The target is vipericidin from Anolis: MERCWVSLLLLGSVSANVFLRDTPPLSYNKAQVAVVKQFNIEATPPNLYRLVSADPVPKWNPTSSDFQSFPLKIKETVCHGDPEKIKVDKCAFKANGITQTCTAGYQYKGGNPPKAQTFILCKKVK

The starting binder is a nanobody, numbered sequentially along its chain: QVQLVETGGGLVQPGGSLRLSCTASGFTFSLSYMTWYRQAPGKQRELVAVISDDGEQTNYTDSVRGRFTISRDNTKNMVYLQMNSLKPEDTAVYYCNVLDNNSWGQGTQVTVSS

Folding the sequences together gives this model.
Amino acid sequence: MERCWVSLLLLGSVSANVFLRDTPPLSYNKAQVAVVKQFNIEATPPNLYRLVSADPVPKWNPTSSDFQSFPLKIKETVCHGDPEKIKVDKCAFKANGITQTCTAGYQYKGGNPPKAQTFILCKKVK
Amino acid sequence: QVQLVETGGGLVQPGGSLRLSCTASGFTFSLSYMTWYRQAPGKQRELVAVISDDGEQTNYTDSVRGRFTISRDNTKNMVYLQMNSLKPEDTAVYYCNVLDNNSWGQGTQVTVSS
């Protein structure tokens, strides 16, 4: 429902958020944590989501100018509230919780201080 | 082999609009995430927008939020970028691509200038 409420405000699309976020350069493990947190902030789910799995990326390079993407799965937990304050890796998965399959991305932007950008796009699994 | 053809660029005044088109072939388009990038002179190519294979999820860089819209037509193997409220800082060569592909088309030049 991302696009409808934003149309009510100013635009016909999801407007208020950038799904691409600036970070310091990240290791692969930290990138996984960052994109799941980004999902929880941007999607505002009633139950916070936690990483289920992400495939290994053996050639991960935090400062590569090439775009790097990776698939991951996330699932609803029993936790509610502010994703900035709650560490979802401590949250139990919700029984019958919704699972989503996601594609995340990462691109080094350079600069001083050095920055990178991430995104995540997810689809519910039936 | 992936082939990407970008069209629709041009010269436009600040505040104007352009619609870019991308024709894609050499891969299963309807199962692929598609992207738009841009590259200004002397700068690194940057991701502008991404769209999921079914078109239901999109993502944008901060600098284009609320002004640009990515869309796709899977029956025509096309992806689009509607660019509104153009600013001089949007001046760049624009490229479409399939996610994770490192081969590029020629791109299409967008110039925003009074």

All structures and binding changes here are computed predictions, not laboratory measurements.

## Trial 1

What happens to predicted binding with V to M at position 50 and Q to T at position 57? Both sit in the binder's CDR2 loop against target L121, and V50 also touches target F119.

Result: It likely stays put, so the starting design remains the incumbent. M50 keeps the same partners, while T57 adds a hydrogen bond to the backbone of target C122. The pose shifts, and gains and losses elsewhere may cancel.

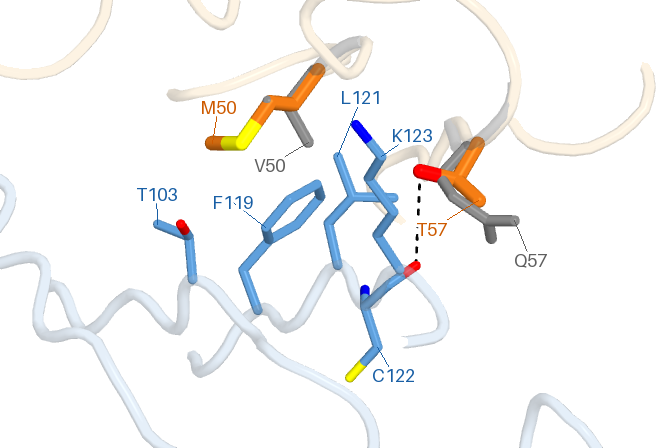
Q57T and V50M near target F119, L121 and C122, with the old binder laid onto the new pose (old side chains gray, new orange, target blue). These views use one predicted model apiece and draw its polar contacts as dashes; a bond that most other predictions lack is treated as absent in the text.

## Trial 2

Would ordering Y to R at position 33 and D to E at position 100 give a better binder? Y33, in CDR1, rests on target T103 and L121. D100, in CDR3, hydrogen-bonds to target S69.

Result: No, a worse binder is predicted, and neither edit stays. The model cannot place it reliably. A charge beside L121, or a longer acid at S69, may fit poorly.

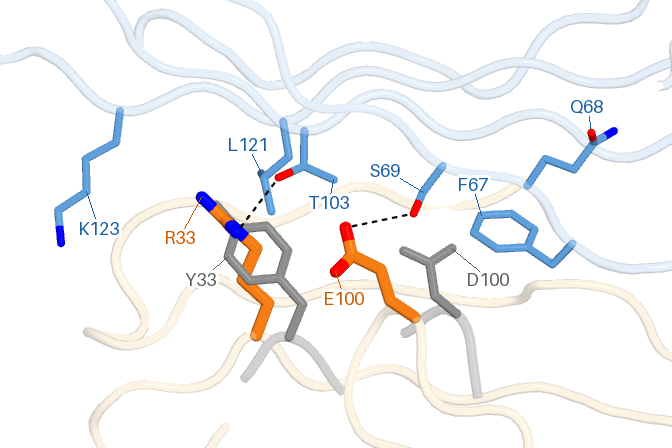
Y33R and D100E near target S69, T103 and L121.

## Trial 3

Suppose someone swaps in V to P at position 50, T to A at position 58 and N to H at position 59, all in CDR2. Is that an upgrade? V50 touches target F119 and L121, T58 grazes L121, and N59 contacts target F19 and hydrogen-bonds to the backbone there and at L20.

Result: Yes, a predicted upgrade, and the new incumbent. P50 meets target L20 and F119, while A58 remains peripheral. H59 lies against target F19, F119 and L121 and hydrogen-bonds to E42 and the I120 backbone. Histidine's ring plausibly suits this mix of greasy and polar partners, though the edits share the credit.

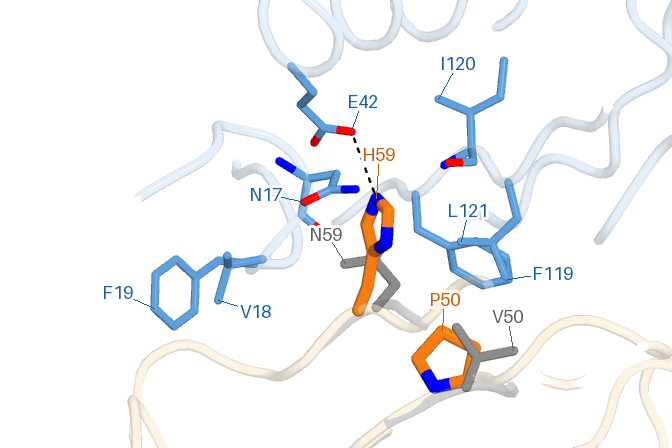
N59H and V50P near target F19, E42 and F119.

## Trial 4

Does the binder attach better after A to K at position 58 and L to F at position 99? A58 only brushes target L121, while L99, in CDR3, contacts target F67 and F119.

Result: Yes, it is predicted to attach better, and both edits carry forward. F99 keeps those aromatic partners and adds target T103, while K58 just skims target V18 and L121. The larger ring may fill the hydrophobic patch more fully.

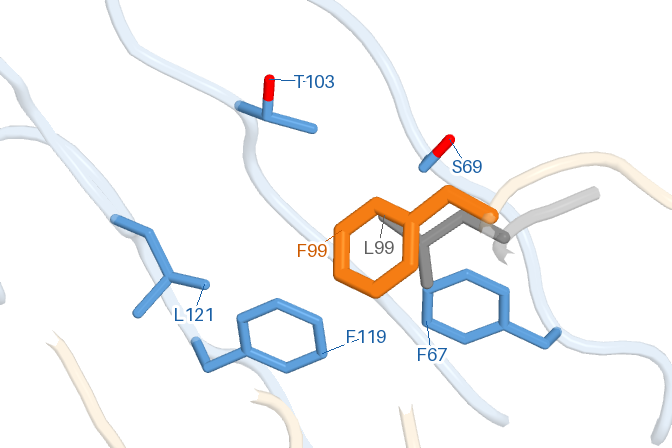
L99F near target F67, T103 and F119.

## Trial 5

Quick check on I to T at position 51 and D to Y at position 53: gain, loss or wash? In CDR2, I51 grazes target L121 and D53 forms a salt bridge with target K123.

Result: A large predicted loss, so the incumbent stands. No reliable complex emerges. Tyrosine cannot supply the salt bridge, and threonine may unsettle the loop.

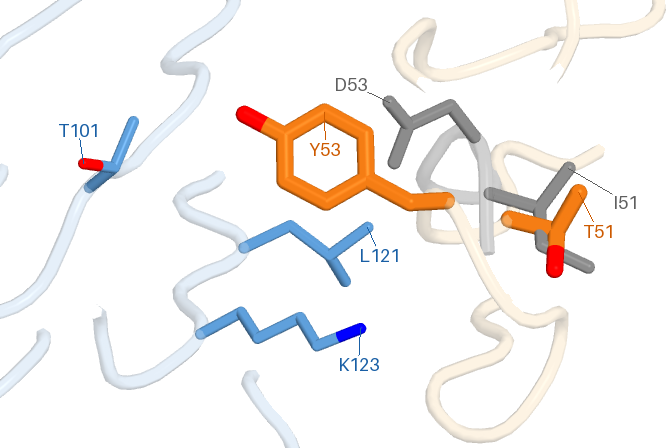
D53Y and I51T near target L121 and K123.

## Trial 6

What happens with P to V at position 50 and H to N at position 59? P50 touches target L20 and F119. H59 contacts target V18, F19, F119 and L121 and hydrogen-bonds to E42.

Result: Predicted binding falls sharply, and the edits are dropped. The pose becomes uncertain. Restoring these starting residues suggests that at least one of the two rings matters.

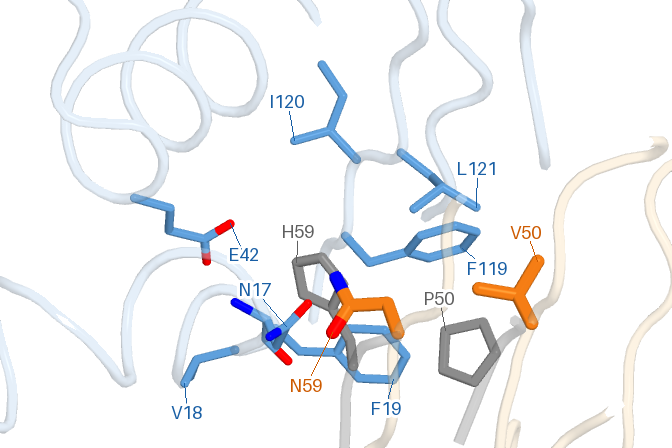
H59N and P50V near target F19, E42 and F119.

## Trial 7

Would K to R at position 58, F to L at position 99 and D to S at position 100 give a better binder? K58 skims target V18 and L121, F99 contacts target F67, T103 and F119, and D100 hydrogen-bonds to target S69.

Result: No, a much worse one is predicted, and the incumbent holds. In a shifted pose, R58's backbone bonds to target N17, but L99 loses F67 and S100 scarcely reaches S69. A looser CDR3 grip is a likely cause.

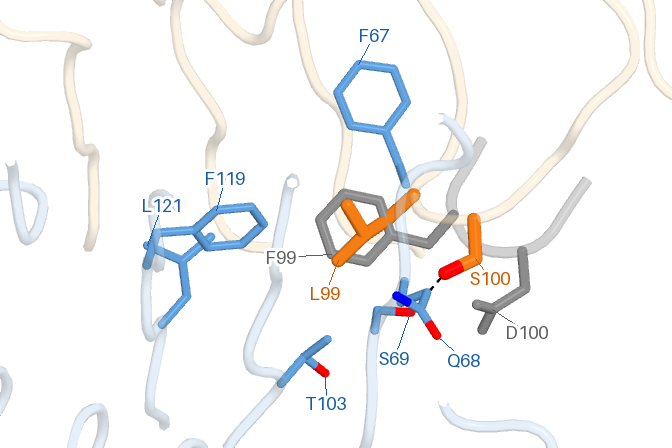
F99L and D100S near target F67, S69 and F119.

## Trial 8

Suppose we swap in Y to N at position 33 and H to P at position 59. Is that an upgrade? Y33 rests on target T103 and L121, while H59 touches target V18, F19, F119 and L121 and bonds to E42.

Result: Yes, a predicted upgrade, and both edits are kept. N33 retains only L121. P59 gives up the E42 bond and meets target A16, N17, F119 and L121. The pose shifts, bringing binder P50 and T61 against target V18. A smaller residue 33 may permit better seating, but neither edit is isolated.

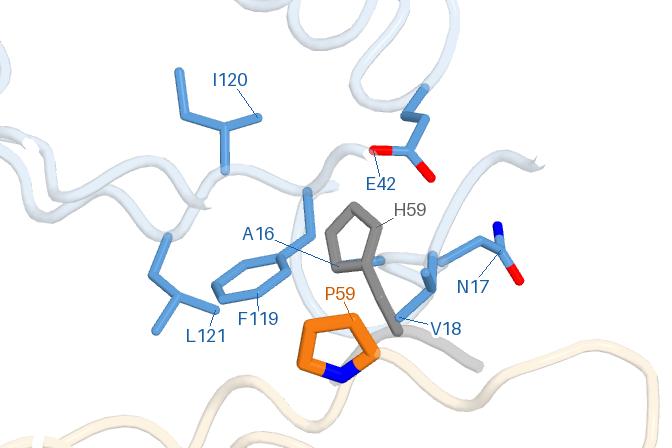
H59P near target A16, N17 and F119.

## Trial 9

Does the binder attach better after D to W at position 54 and P to L at position 59? D54, in CDR2, touches target K123, and P59 contacts target A16, N17, F119 and L121.

Result: No, it is predicted to attach less well, so neither edit stays. W54 finds no lasting partner, and L59 loses A16. The added hydrophobic bulk seems to buy nothing.

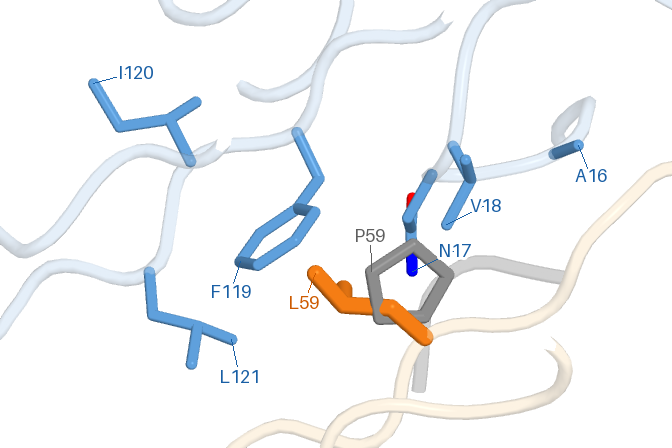
P59L near target A16, N17 and L121.

## Trial 10

Gain, loss or wash for N to T at position 33 and D to W at position 54? N33 touches target L121, and D54 touches target K123.

Result: A large predicted loss, leaving the incumbent in place. T33 only grazes target T103 and L121, while W54 lies against target C122 and K123. The pose shifts, and binder Q57 loses its hold on L121 and C122. Tryptophan may suit this spot less well than a small acid beside the lysine.

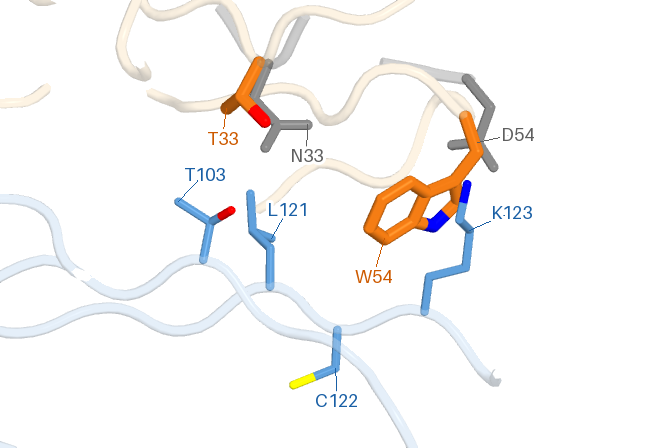
D54W and N33T near target L121, C122 and K123, with the old binder laid onto the new pose.

## Trial 11

What happens with N to Y at position 33 and Q to T at position 57? Both residues touch target L121, and Q57 also hydrogen-bonds to the target C122 backbone.

Result: Predicted binding drops steeply, and both edits are discarded. No dependable pose is found. The starting design tolerates Y33 with T57 in trial 1, so their effect seems to depend on the surrounding residues.

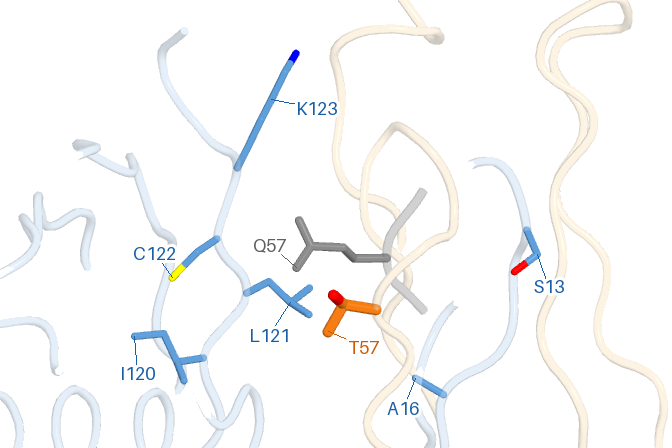
Q57T near target L121 and C122.

## Trial 12

Would P to H at position 59 and N to S at position 101 give a better binder? P59 contacts target A16, N17, F119 and L121. N101, in CDR3, has no stable target partner.

Result: Yes, a better binder is predicted, and it becomes the incumbent. H59 touches target V18, F19 and F119 and regains the E42 hydrogen bond, while binder L47 and P50 return to target L20. S101 also lacks a steady partner, so histidine is the likelier cause. This hints that trial 8's gain comes from N33.

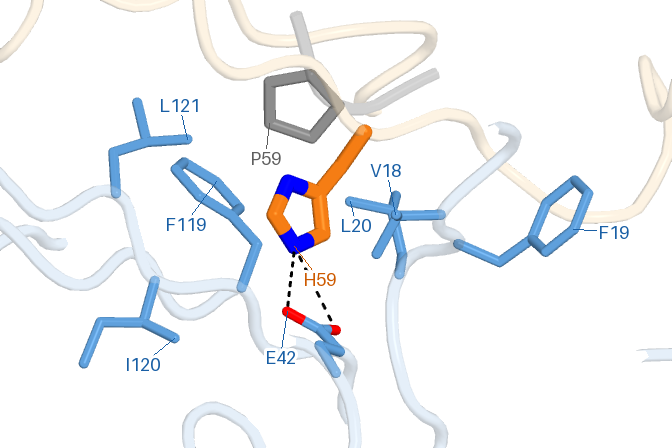
P59H near target V18, F19, E42 and F119.

## Trial 13

Suppose someone swaps in H to N at position 59 and F to L at position 99. Is that an upgrade? H59 touches target V18, F19 and F119 and bonds to E42. F99 contacts target F67, T103, F119 and L121.

Result: No, a large predicted downgrade, and the incumbent stays. N59 touches only target A16 and V18. L99 gains a backbone bond to target S69 but loses L121. The smaller side chains probably cover the hydrophobic surface less well.

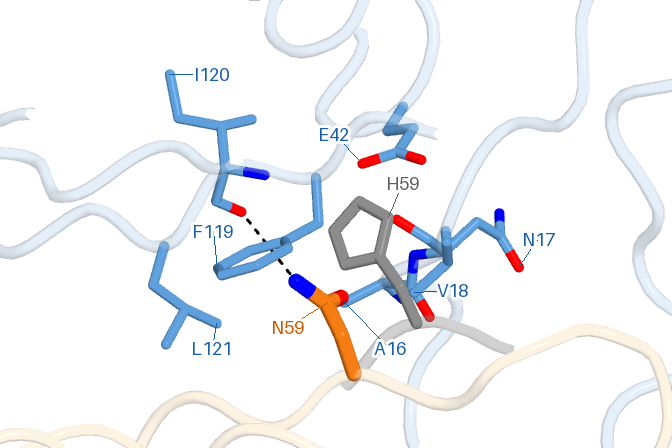
H59N near target A16, V18 and E42.

## Trial 14

Does the present incumbent attach better after P to V at position 50 and H to N at position 59? P50 rests on target L20 and F119, and H59 links target V18, F19, E42 and F119.

Result: No, it is predicted to attach far less well, and the edits are dropped. As in trial 6, no trustworthy pose appears, suggesting that N33 and S101 cannot compensate.

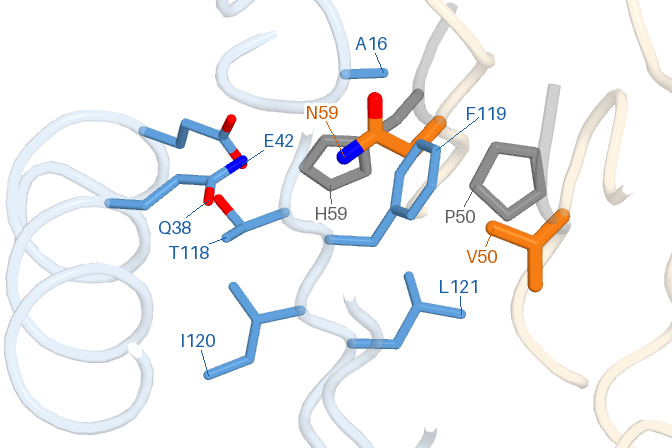
H59N and P50V near target E42, F119 and L121.

## Trial 15

Gain, loss or wash for P to V at position 50 and D to S at position 53? P50 touches target L20 and F119, and D53 pairs with target K123.

Result: A large predicted loss, so the incumbent remains. V50 trades L20 for target L121, S53 has no steady contact, and binder H59 loses target F19 and E42. The missing salt bridge and a disturbed CDR2 may both contribute.

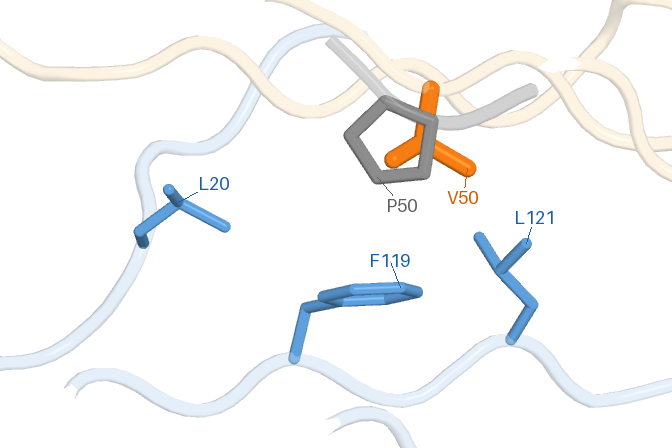
P50V near target L20, F119 and L121.

## Trial 16

What happens with D to R at position 53 and Q to N at position 57? D53 forms the salt bridge to target K123. Q57 touches target L121 and C122 and bonds to the C122 backbone.

Result: Predicted binding goes down sharply, and neither edit is kept. The binder cannot be placed with confidence. Arginine may repel K123, and asparagine may fall short of C122.

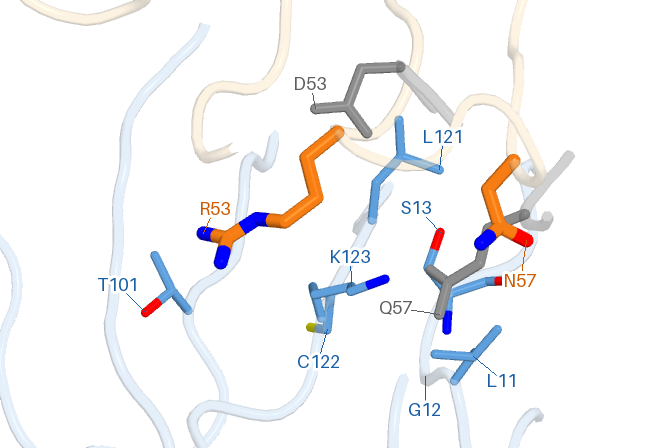
Q57N and D53R near target L121, C122 and K123.

## What the target wants

The best design comes from trial 12, with a confidently modelled interface and far better predicted binding than the start: QVQLVETGGGLVQPGGSLRLSCTASGFTFSLSNMTWYRQAPGKQRELVAPISDDGEQKHYTDSVRGRFTISRDNTKNMVYLQMNSLKPEDTAVYYCNVFDSNSWGQGTQVTVSS

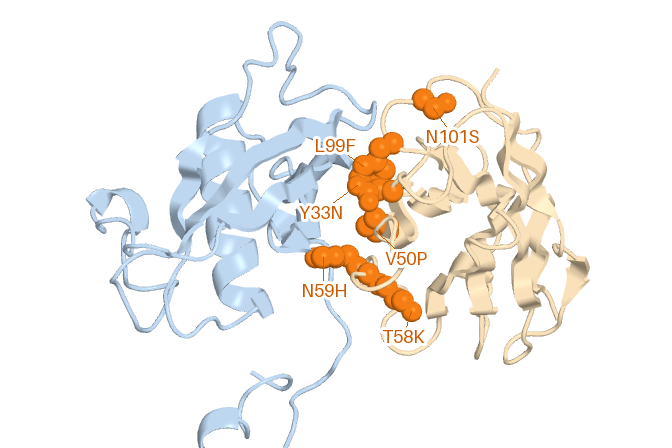
The final complex, with the target pale blue, the binder pale orange and side chains that differ from the start as orange spheres.

The predictions favor covering the target's hydrophobic surface of F19, L20, F67, F119 and L121 with rings: proline at binder position 50, histidine at 59 and phenylalanine at 99. Histidine also supplies a hydrogen bond to target E42. At position 33, the small, polar asparagine appears preferable to tyrosine.

Around this core, they favor binder D53 opposite target K123, Q57 reaching the target C122 backbone, and D100 bonding to target S69. The binder's unedited framework contributes too: L47 lies on target L20, F67 and F119, E46 pairs with target K109, and Y60 bonds to the backbone of target V18 and L20. Binder K58 and S101 make little direct contact.

The predictions argue against removing the acids at binder position 53, placing tryptophan at 54, or returning to V50, N59 or L99. Every trial combines edits, so these preferences are inferred from recurring patterns.